Design review of a minibinder against an Alistipes DUF4625 domain-containing protein

Target sequence, possibly a single domain of the protein: MKKLLIMAVAACCLAACNKELGPEYKVAPVISNVSCSPGLDDVHAGDDVRVTATVTSEYGFTGISILRALNDDETKVKEEGAWLSTNKTDTEKRYSGTIGKEKAGTKVTFQILAVSAYGVYTFSEVYEYTVQEETDPEPMPNPEAN

Starting minibinder, 72 residues: SLSPADREYLIYLQFNLRQVEEAKEDDDLSKELKALFEELISALKAGEIEEVTDEKKERLYNLYVEWVEKRQ

This is the structural model for those sequences.
């Protein structure tokens, strides 16, 4: 699947350019191993969602971010967890970013954006979750219980 | 509201404008590149999709490629 994703993204990026460019202008970042904590079926009110991914970019980076929208309102996309570092030397980043808490019933959709040092970009697939009610009304007999 | 492709393009533009601004270069190429980024971002935020022409997108990318090459 990675090979197919790399090829598809590279083709999309080239559609915007009509010049004969070197390979550094054709190779898009690759986003793989996307993982969320908690899992997207298990997000409750009060949870931050940590998103991790392995991002490779053969010719370096401009940066990596999470872009998220609430309740399908694409006019209010918010950037979360930005890692900004323009360089031509880093070829791999173990990215970690956090989507902030939302109230129960909120639908969150997000993508990861990765941009190479040469402006070639890749968006991950769209992920989504709906924030569930807070799960545990247990009394706290001590101040720290997990 | 924006199509998914236009939304992705807006986000890409904002991300790269930040990078051009952080380079803090004030030559004519950098100024032209920054101005075009800002123009397209403003049009997309205002929902003025007709102002975001394929010609302007192509011009922006060509300017960006030139900008990156000159920073080598």
């Amino acid at each position: 699947m990675k090979k197919l994703l790399i090829m598809a993204v590279a083709a999309c990026c080239l559609a915007a350019c009509n010049k004969e460019l070197g390979p550094e202008y054709k190779v898009a970042p690759v986003i793989s191993n996307v993982s969320c904590s908690p899992g997207l079926d298990d997000v409750h009110a009060g949870d931050d969602v940590r998103v991790t991914a392995t991002v490779t970019s053969e010719y370096g980076f401009t940066g990596i971010s999470i872009l998220r929208a609430l309740n399908d309102d694409e006019t209010k996309v918010k950037e979360e967890g930005a890692w900004l570092s323009t360089n031509k030397t880093d070829t791999e980043k173990r990215y970690s970013g956090t989507i902030g808490k939302e109230k129960a019933g909120t639908k969150v959709t997000f993508q990861i954006l990765a941009v190479s040092a040469y402006g070639v970009y890749t968006f991950s697939e769209v992920y989504e979750y709906t924030v569930q009610e807070e799960t545990d009304p247990e009394p706290m007999p001590n101040p720290e219980a997990n | 509201s924006l199509s998914p492709a236009d939304r992705e393009y807006l986000i890409y533009l904002q991300f790269n404008l930040r990078q051009v601004e952080e380079a803090k270069e004030d030559d004519d190429l950098s100024k032209e590149l920054k101005a075009l980024f800002e123009e397209l971002i403003s049009a997309l935020k205002a929902g003025e999709i007709e102002e975001v022409t394929d010609e302007k997108k192509e011009r922006l990318y060509n300017l960006y490629v030139e900008w990156v090459e000159k920073r080598q």

The site lay largely on the target's strands, where nonpolar residues such as Leu113, Val115 and Phe123 sat among Thr62, Glu79, Gln111 and Tyr121. It also took in loop residues, including Leu21, Glu74 and Tyr118, and the helical residues Tyr25 and Lys26. All structures and binding outcomes here were predicted, and none was measured.

Round 1. With E8W made in the binder's first helix, predicted binding went down. The edit exchanged an acid for a bulky aromatic ring, but neither version could be placed reliably on the target, so contacts could not explain the result. The starting design remained the parent sequence.

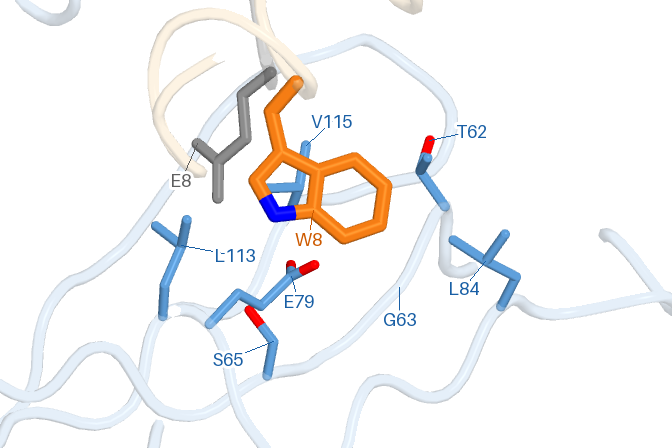
E8W near target Thr62, Leu84, Leu113 and Val115, with the old binder laid onto the new pose, the old side chain gray, the new one orange and target residues blue. Each close-up shows one of several predicted models, with close polar atoms joined by dashes; a bond that most other predictions lack is treated as absent in the text.

Round 2. Carrying R7L and Y9L, the binder was predicted to attach less firmly. Both edits put leucine in the first helix, and both were dropped. The binder's placement was still uncertain, and neither edit could be blamed separately.

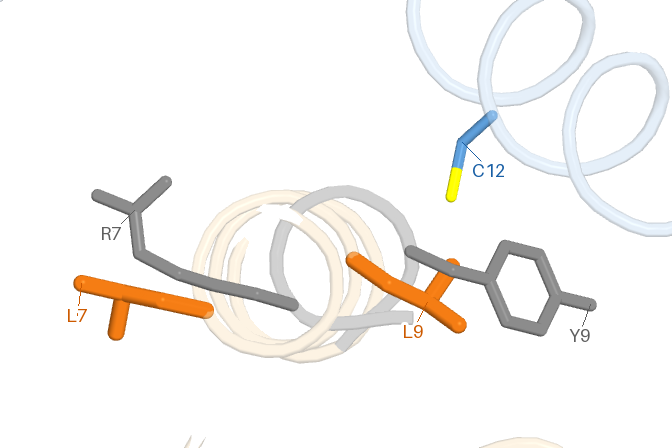
R7L and Y9L with target Cys12, the old binder laid onto the new pose.

Round 3. Q19V, D54E and K70R were evaluated together, and the predicted effect on binding was favorable. The binder now took a defined position, with Val19 in its first helix resting against target Thr62. Its Glu54 and Arg70, in the third helix, made no consistent contact. A small nonpolar side chain plausibly suited the threonine's methyl group, although the valine was not tested alone. All three edits entered the parent sequence.

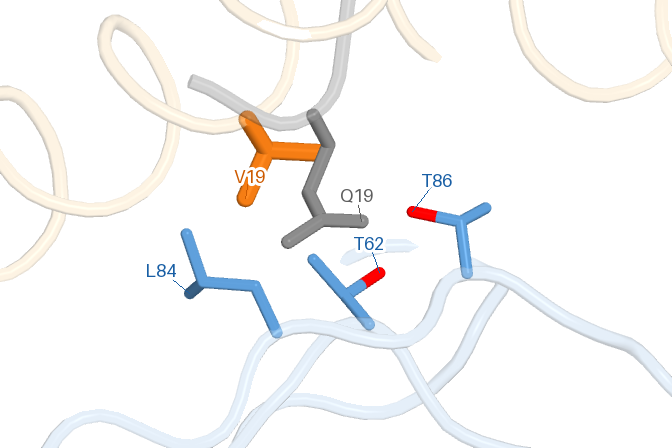
Q19V with target Thr62, Leu84 and Thr86.

Round 4. As for N16M, the design ended up with far better predicted binding, and the edit was kept. In the binder's first helix, Asn16 had only grazed target Thr62 and Val115, whereas Met16 packed against both. The longer, flexible, nonpolar side chain probably covered this patch better than an amide could, outweighing a lost contact between binder Tyr61 and target Leu14.

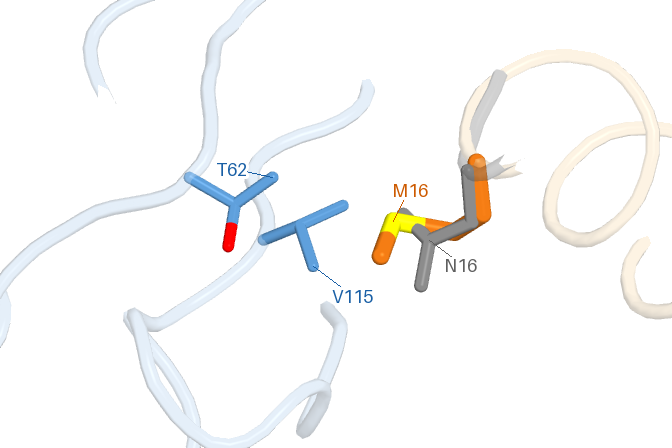
N16M with target Thr62 and Val115.

Round 5. When P4R was made, predicted binding went up, and the edit was carried forward. Binder Pro4, early in the first helix, had no lasting contact, while Arg4 brushed target Gln111, Glu125 and Val126. Attraction to the glutamate may have helped, but contacts also changed elsewhere. Binder Tyr61, Val65 and Val68 gained contacts with target Tyr25, Leu21 and Tyr118 respectively, while binder Phe15, Met16 and Tyr64 gave some up.

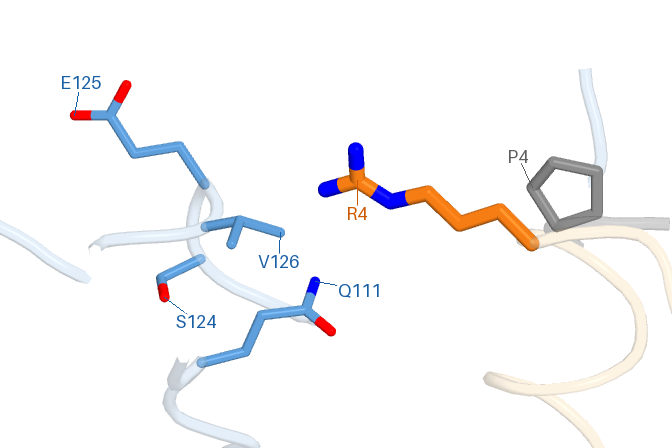
P4R with target Gln111, Glu125 and Val126.

Round 6. With Y9S, the binder was expected to hold the target less firmly, so the parent sequence stood. Binder Tyr9 had lightly touched target Tyr121, whereas Ser9 lay against target Ile6. In the third helix, binder Tyr61 lost its hydrogen bonds to the backbone of target Tyr25 and Tyr118, although binder Tyr64 gained one to target Gly119. Serine may have been too small to stand in for the ring.

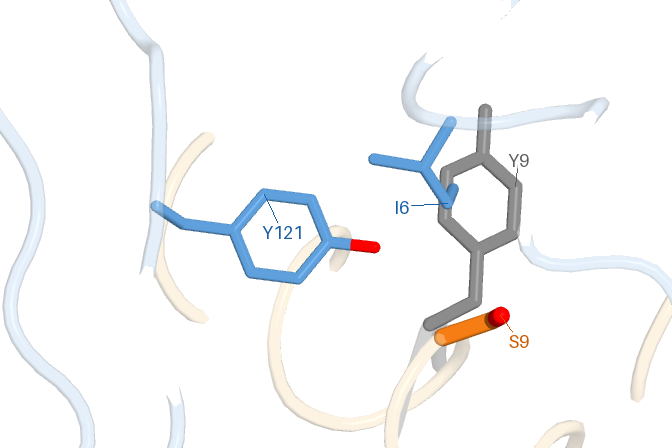
Y9S with target Ile6 and Tyr121.

Round 7. K57Y, Y61V and E69V were assessed as a set, and the computed verdict was unfavorable. With these third-helix edits, the binder adopted a different pose. Its Tyr61 had hydrogen-bonded to the target backbone, and its Glu69 had paired with target Lys19 and bonded to Tyr25. Now binder Tyr57 and Val61 merely skimmed target Thr62, and Val69 met target Leu67. Losing the old contacts probably unseated the helix, and none of the edits was kept.

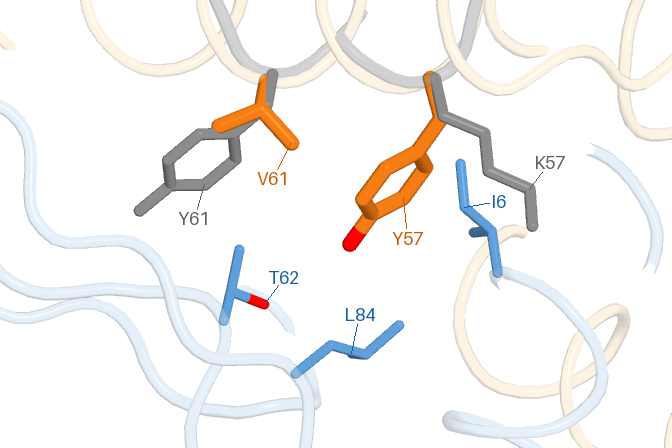
Y61V and K57Y with target Ile6, Thr62 and Leu84, the old binder laid onto the new pose.

Round 8. E8K left the design binding worse in the prediction and was discarded. Binder Glu8 had hydrogen-bonded to target Gln111 and packed against Phe123, and Lys8 retained only the packing. The lost bond, the reversed charge or both could have been responsible.

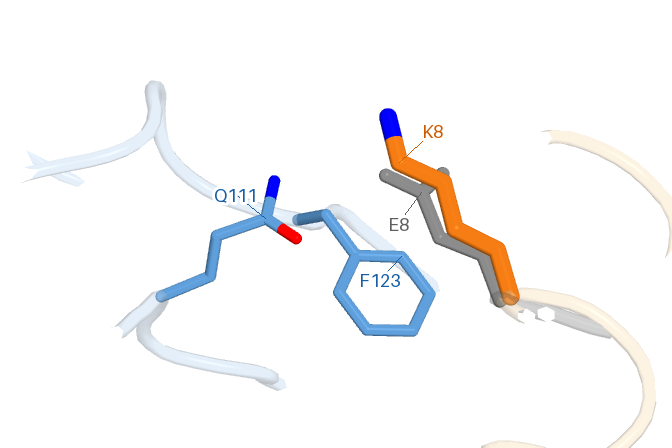
E8K with target Gln111 and Phe123.

Round 9. On making R4E, modelled binding went down, and the parent sequence kept Arg4. Binder Glu4 lost the arginine's light contacts with target Gln111, Glu125 and Val126, and binder Val65 came away from target Leu21. Repulsion from target Glu125 was a reasonable explanation, consistent with the earlier gain from arginine.

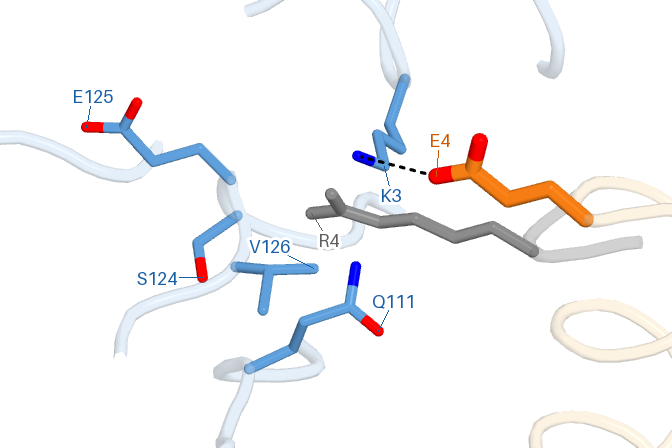
R4E with target Lys3, Gln111, Glu125 and Val126.

Round 10. Carrying Y12I, E54L and K57R, the binder was predicted to attach far less firmly, and the set was dropped. Binder Tyr12 had packed against target Val115 and Tyr121 while hydrogen-bonding to the backbone of Gly119. Ile12, with no hydroxyl to offer, lay against target Leu113, Tyr121 and Phe123. The pose shifted, and binder Glu8 and Tyr61 lost hydrogen bonds. Binder positions 54 and 57 had no consistent contact before or after, making Y12I the likeliest cause, though it was not isolated.

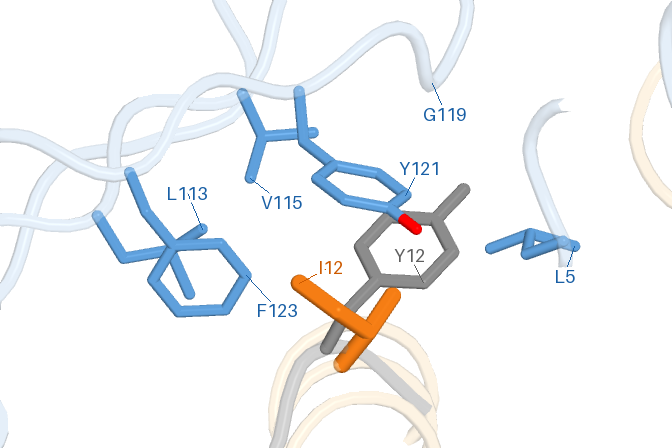
Y12I with target Leu113, Val115, Gly119, Tyr121 and Phe123.

Round 11. R4K, E22N and N62Q were evaluated jointly, and the predicted effect was about neutral. Binder Lys4 still brushed target Gln111 and Val126, and Asn22 grazed target Leu84 as Glu22 had. Binder Gln62 lost the asparagine's faint contact with target Cys13. Keeping a positive charge at position 4 may have been enough to preserve its contribution. The parent sequence was unchanged.

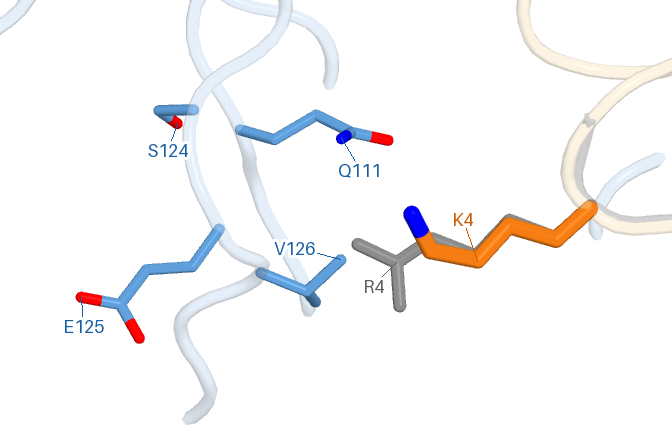
R4K with target Gln111, Glu125 and Val126.

Round 12. As for Q72L, the design was predicted to bind about as well as before, and the edit was not adopted. The binder's terminal Gln72 had leaned on target Lys88 and hydrogen-bonded to Tyr118. Leu72 packed against target Thr86, Lys88 and Ala117 and bonded to Lys88 through its own backbone, while binder Val68 lost contact with target Tyr118. The gains and losses apparently cancelled.

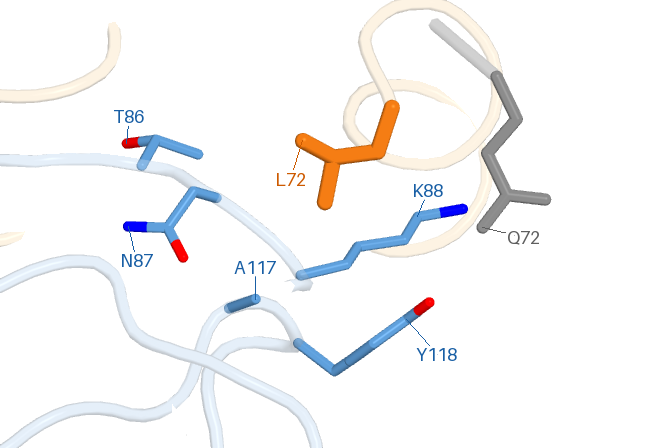
Q72L with target Thr86, Lys88, Ala117 and Tyr118.

Round 13. With N62Q and E69L made in the third helix, predicted binding rose, and both joined the parent sequence. Binder Leu69 gave up the glutamate's salt bridge to target Lys19 and hydrogen bond to Tyr25, and only brushed Tyr25 and Tyr118. Binder position 62 traded a faint contact with target Cys13 for one with Leu21. These local changes did not explain the gain. It may have come from new packing of binder Tyr9, Met16 and Tyr61 against target Tyr121, Val115 and Lys26 respectively.

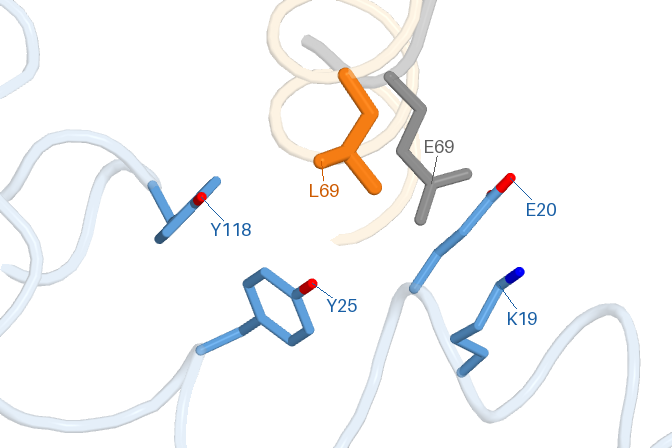
E69L with target Lys19, Tyr25 and Tyr118.

Round 14. Bearing Y61F, the binder was expected to attach more firmly, and the edit was kept. Binder Tyr61 had hydrogen-bonded to the backbone of target Tyr25 and rested on Lys26. Phe61 lost the bond but nestled among target Leu21, Tyr25, Lys26 and Val120. Without a hydroxyl to satisfy, the ring was probably freer to settle against these largely nonpolar surfaces.

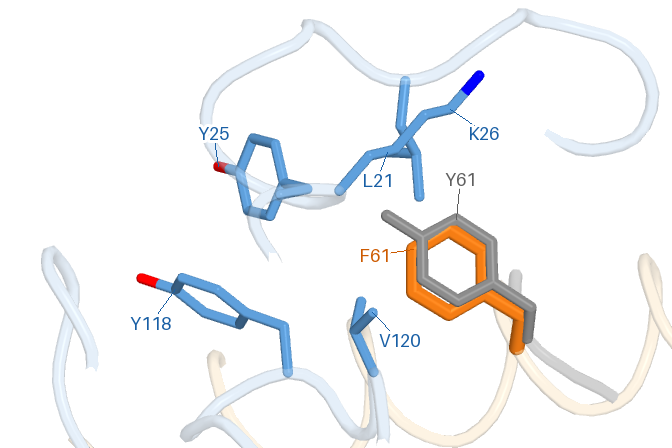
Y61F with target Leu21, Tyr25, Lys26 and Val120.

Round 15. E8D and F61W were assessed together, and the computed effect was roughly neutral, so neither was retained. The binder's shorter Asp8 stayed against target Phe123 but lost the hydrogen bond to Gln111. Binder Trp61 kept the phenylalanine's partners, added target Gly119 and bonded to the backbone of Tyr118. Binder Arg7 lost its packing against target Glu74. Either both edits were tolerated, or a gain from one masked a loss from the other.

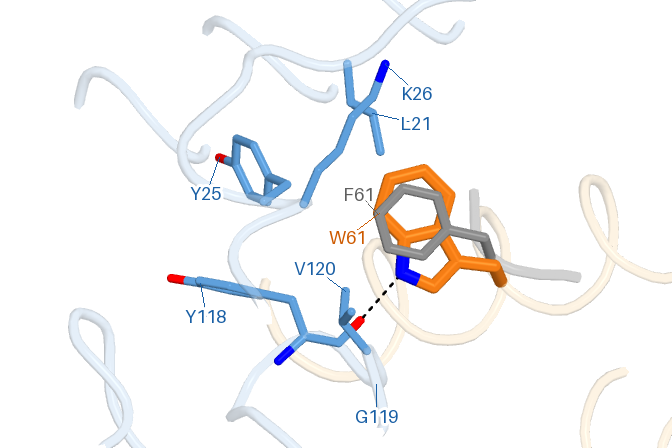
F61W with target Leu21, Tyr25, Lys26, Tyr118, Gly119 and Val120.

Round 16. The reversion L69E left the design with worse predicted binding, and Leu69 stayed. Both side chains packed against target Tyr25, and the glutamate even added a hydrogen bond to it. However, binder Tyr9, Tyr12 and Phe61 lost packing against target Tyr121, Gly119 and Lys26 respectively. This single edit supported a role for leucine in round 13, perhaps because it let both helices seat more closely.

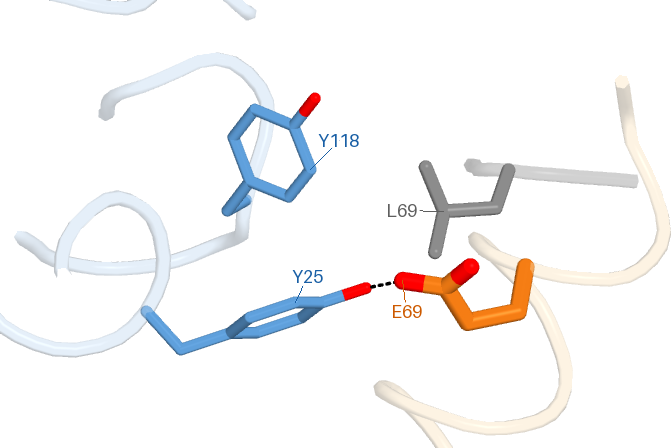
L69E with target Tyr25 and Tyr118.

Round 17. When Y64I was made, predicted binding fell sharply, and the edit was rejected. In the third helix, binder Tyr64 had hydrogen-bonded to target Thr62 and packed against Tyr118 and Gly119, whereas Ile64 scarcely reached the latter pair. The pose shifted, with binder Phe15 leaving target Ser65 and binder Met16 leaving target Thr62 and Val115. The tyrosine's reach and hydroxyl therefore seemed to help position the first helix too.

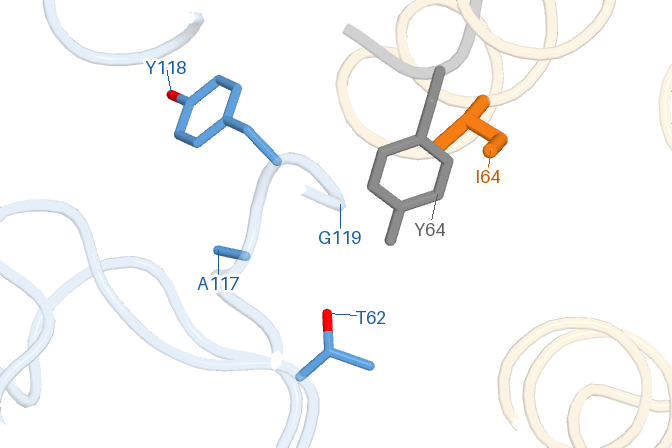
Y64I with target Thr62, Tyr118 and Gly119.

The best design was the parent sequence established in round 14, carrying P4R, N16M, Q19V, D54E, Y61F, N62Q, E69L and K70R. Its predicted binding was far better than that of the starting design, and its interface was modelled with confidence.

Final sequence: SLSRADREYLIYLQFMLRVVEEAKEDDDLSKELKALFEELISALKAGEIEEVTEEKKERLFQLYVEWVLRRQ

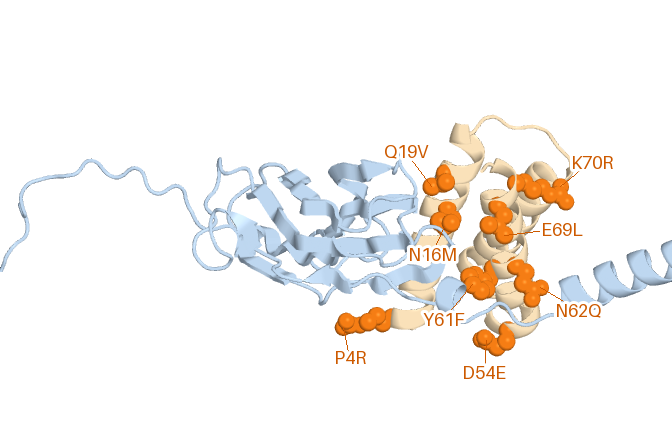
The whole final complex, with the target pale blue, the binder pale orange and side chains that differ from the start as orange spheres.

The predictions favored a first helix that covered the target's strands with nonpolar and aromatic side chains. The clearest case was binder Met16 against target Thr62 and Val115, with support for Tyr9 and, from combined edits, Tyr12 and Val19. Binder Ile11 and Phe15 added packing, and Arg7 and Arg18 formed salt bridges with target Glu74 and Glu79, but none of these was tested alone. A positive residue was preferred at binder position 4, and glutamate over lysine at position 8.

In the binder's third helix, the predictions favored Tyr64 spanning target Thr62 and Tyr118, Leu69 against target Tyr25, and phenylalanine or possibly tryptophan at position 61, against target Leu21, Tyr25, Lys26 and Val120. They disfavored glutamate at binder positions 4 and 69, serine at 9, and designs that replaced the rings at 12, 61 or 64 with smaller branched side chains, although only at 64 was that replacement tested alone.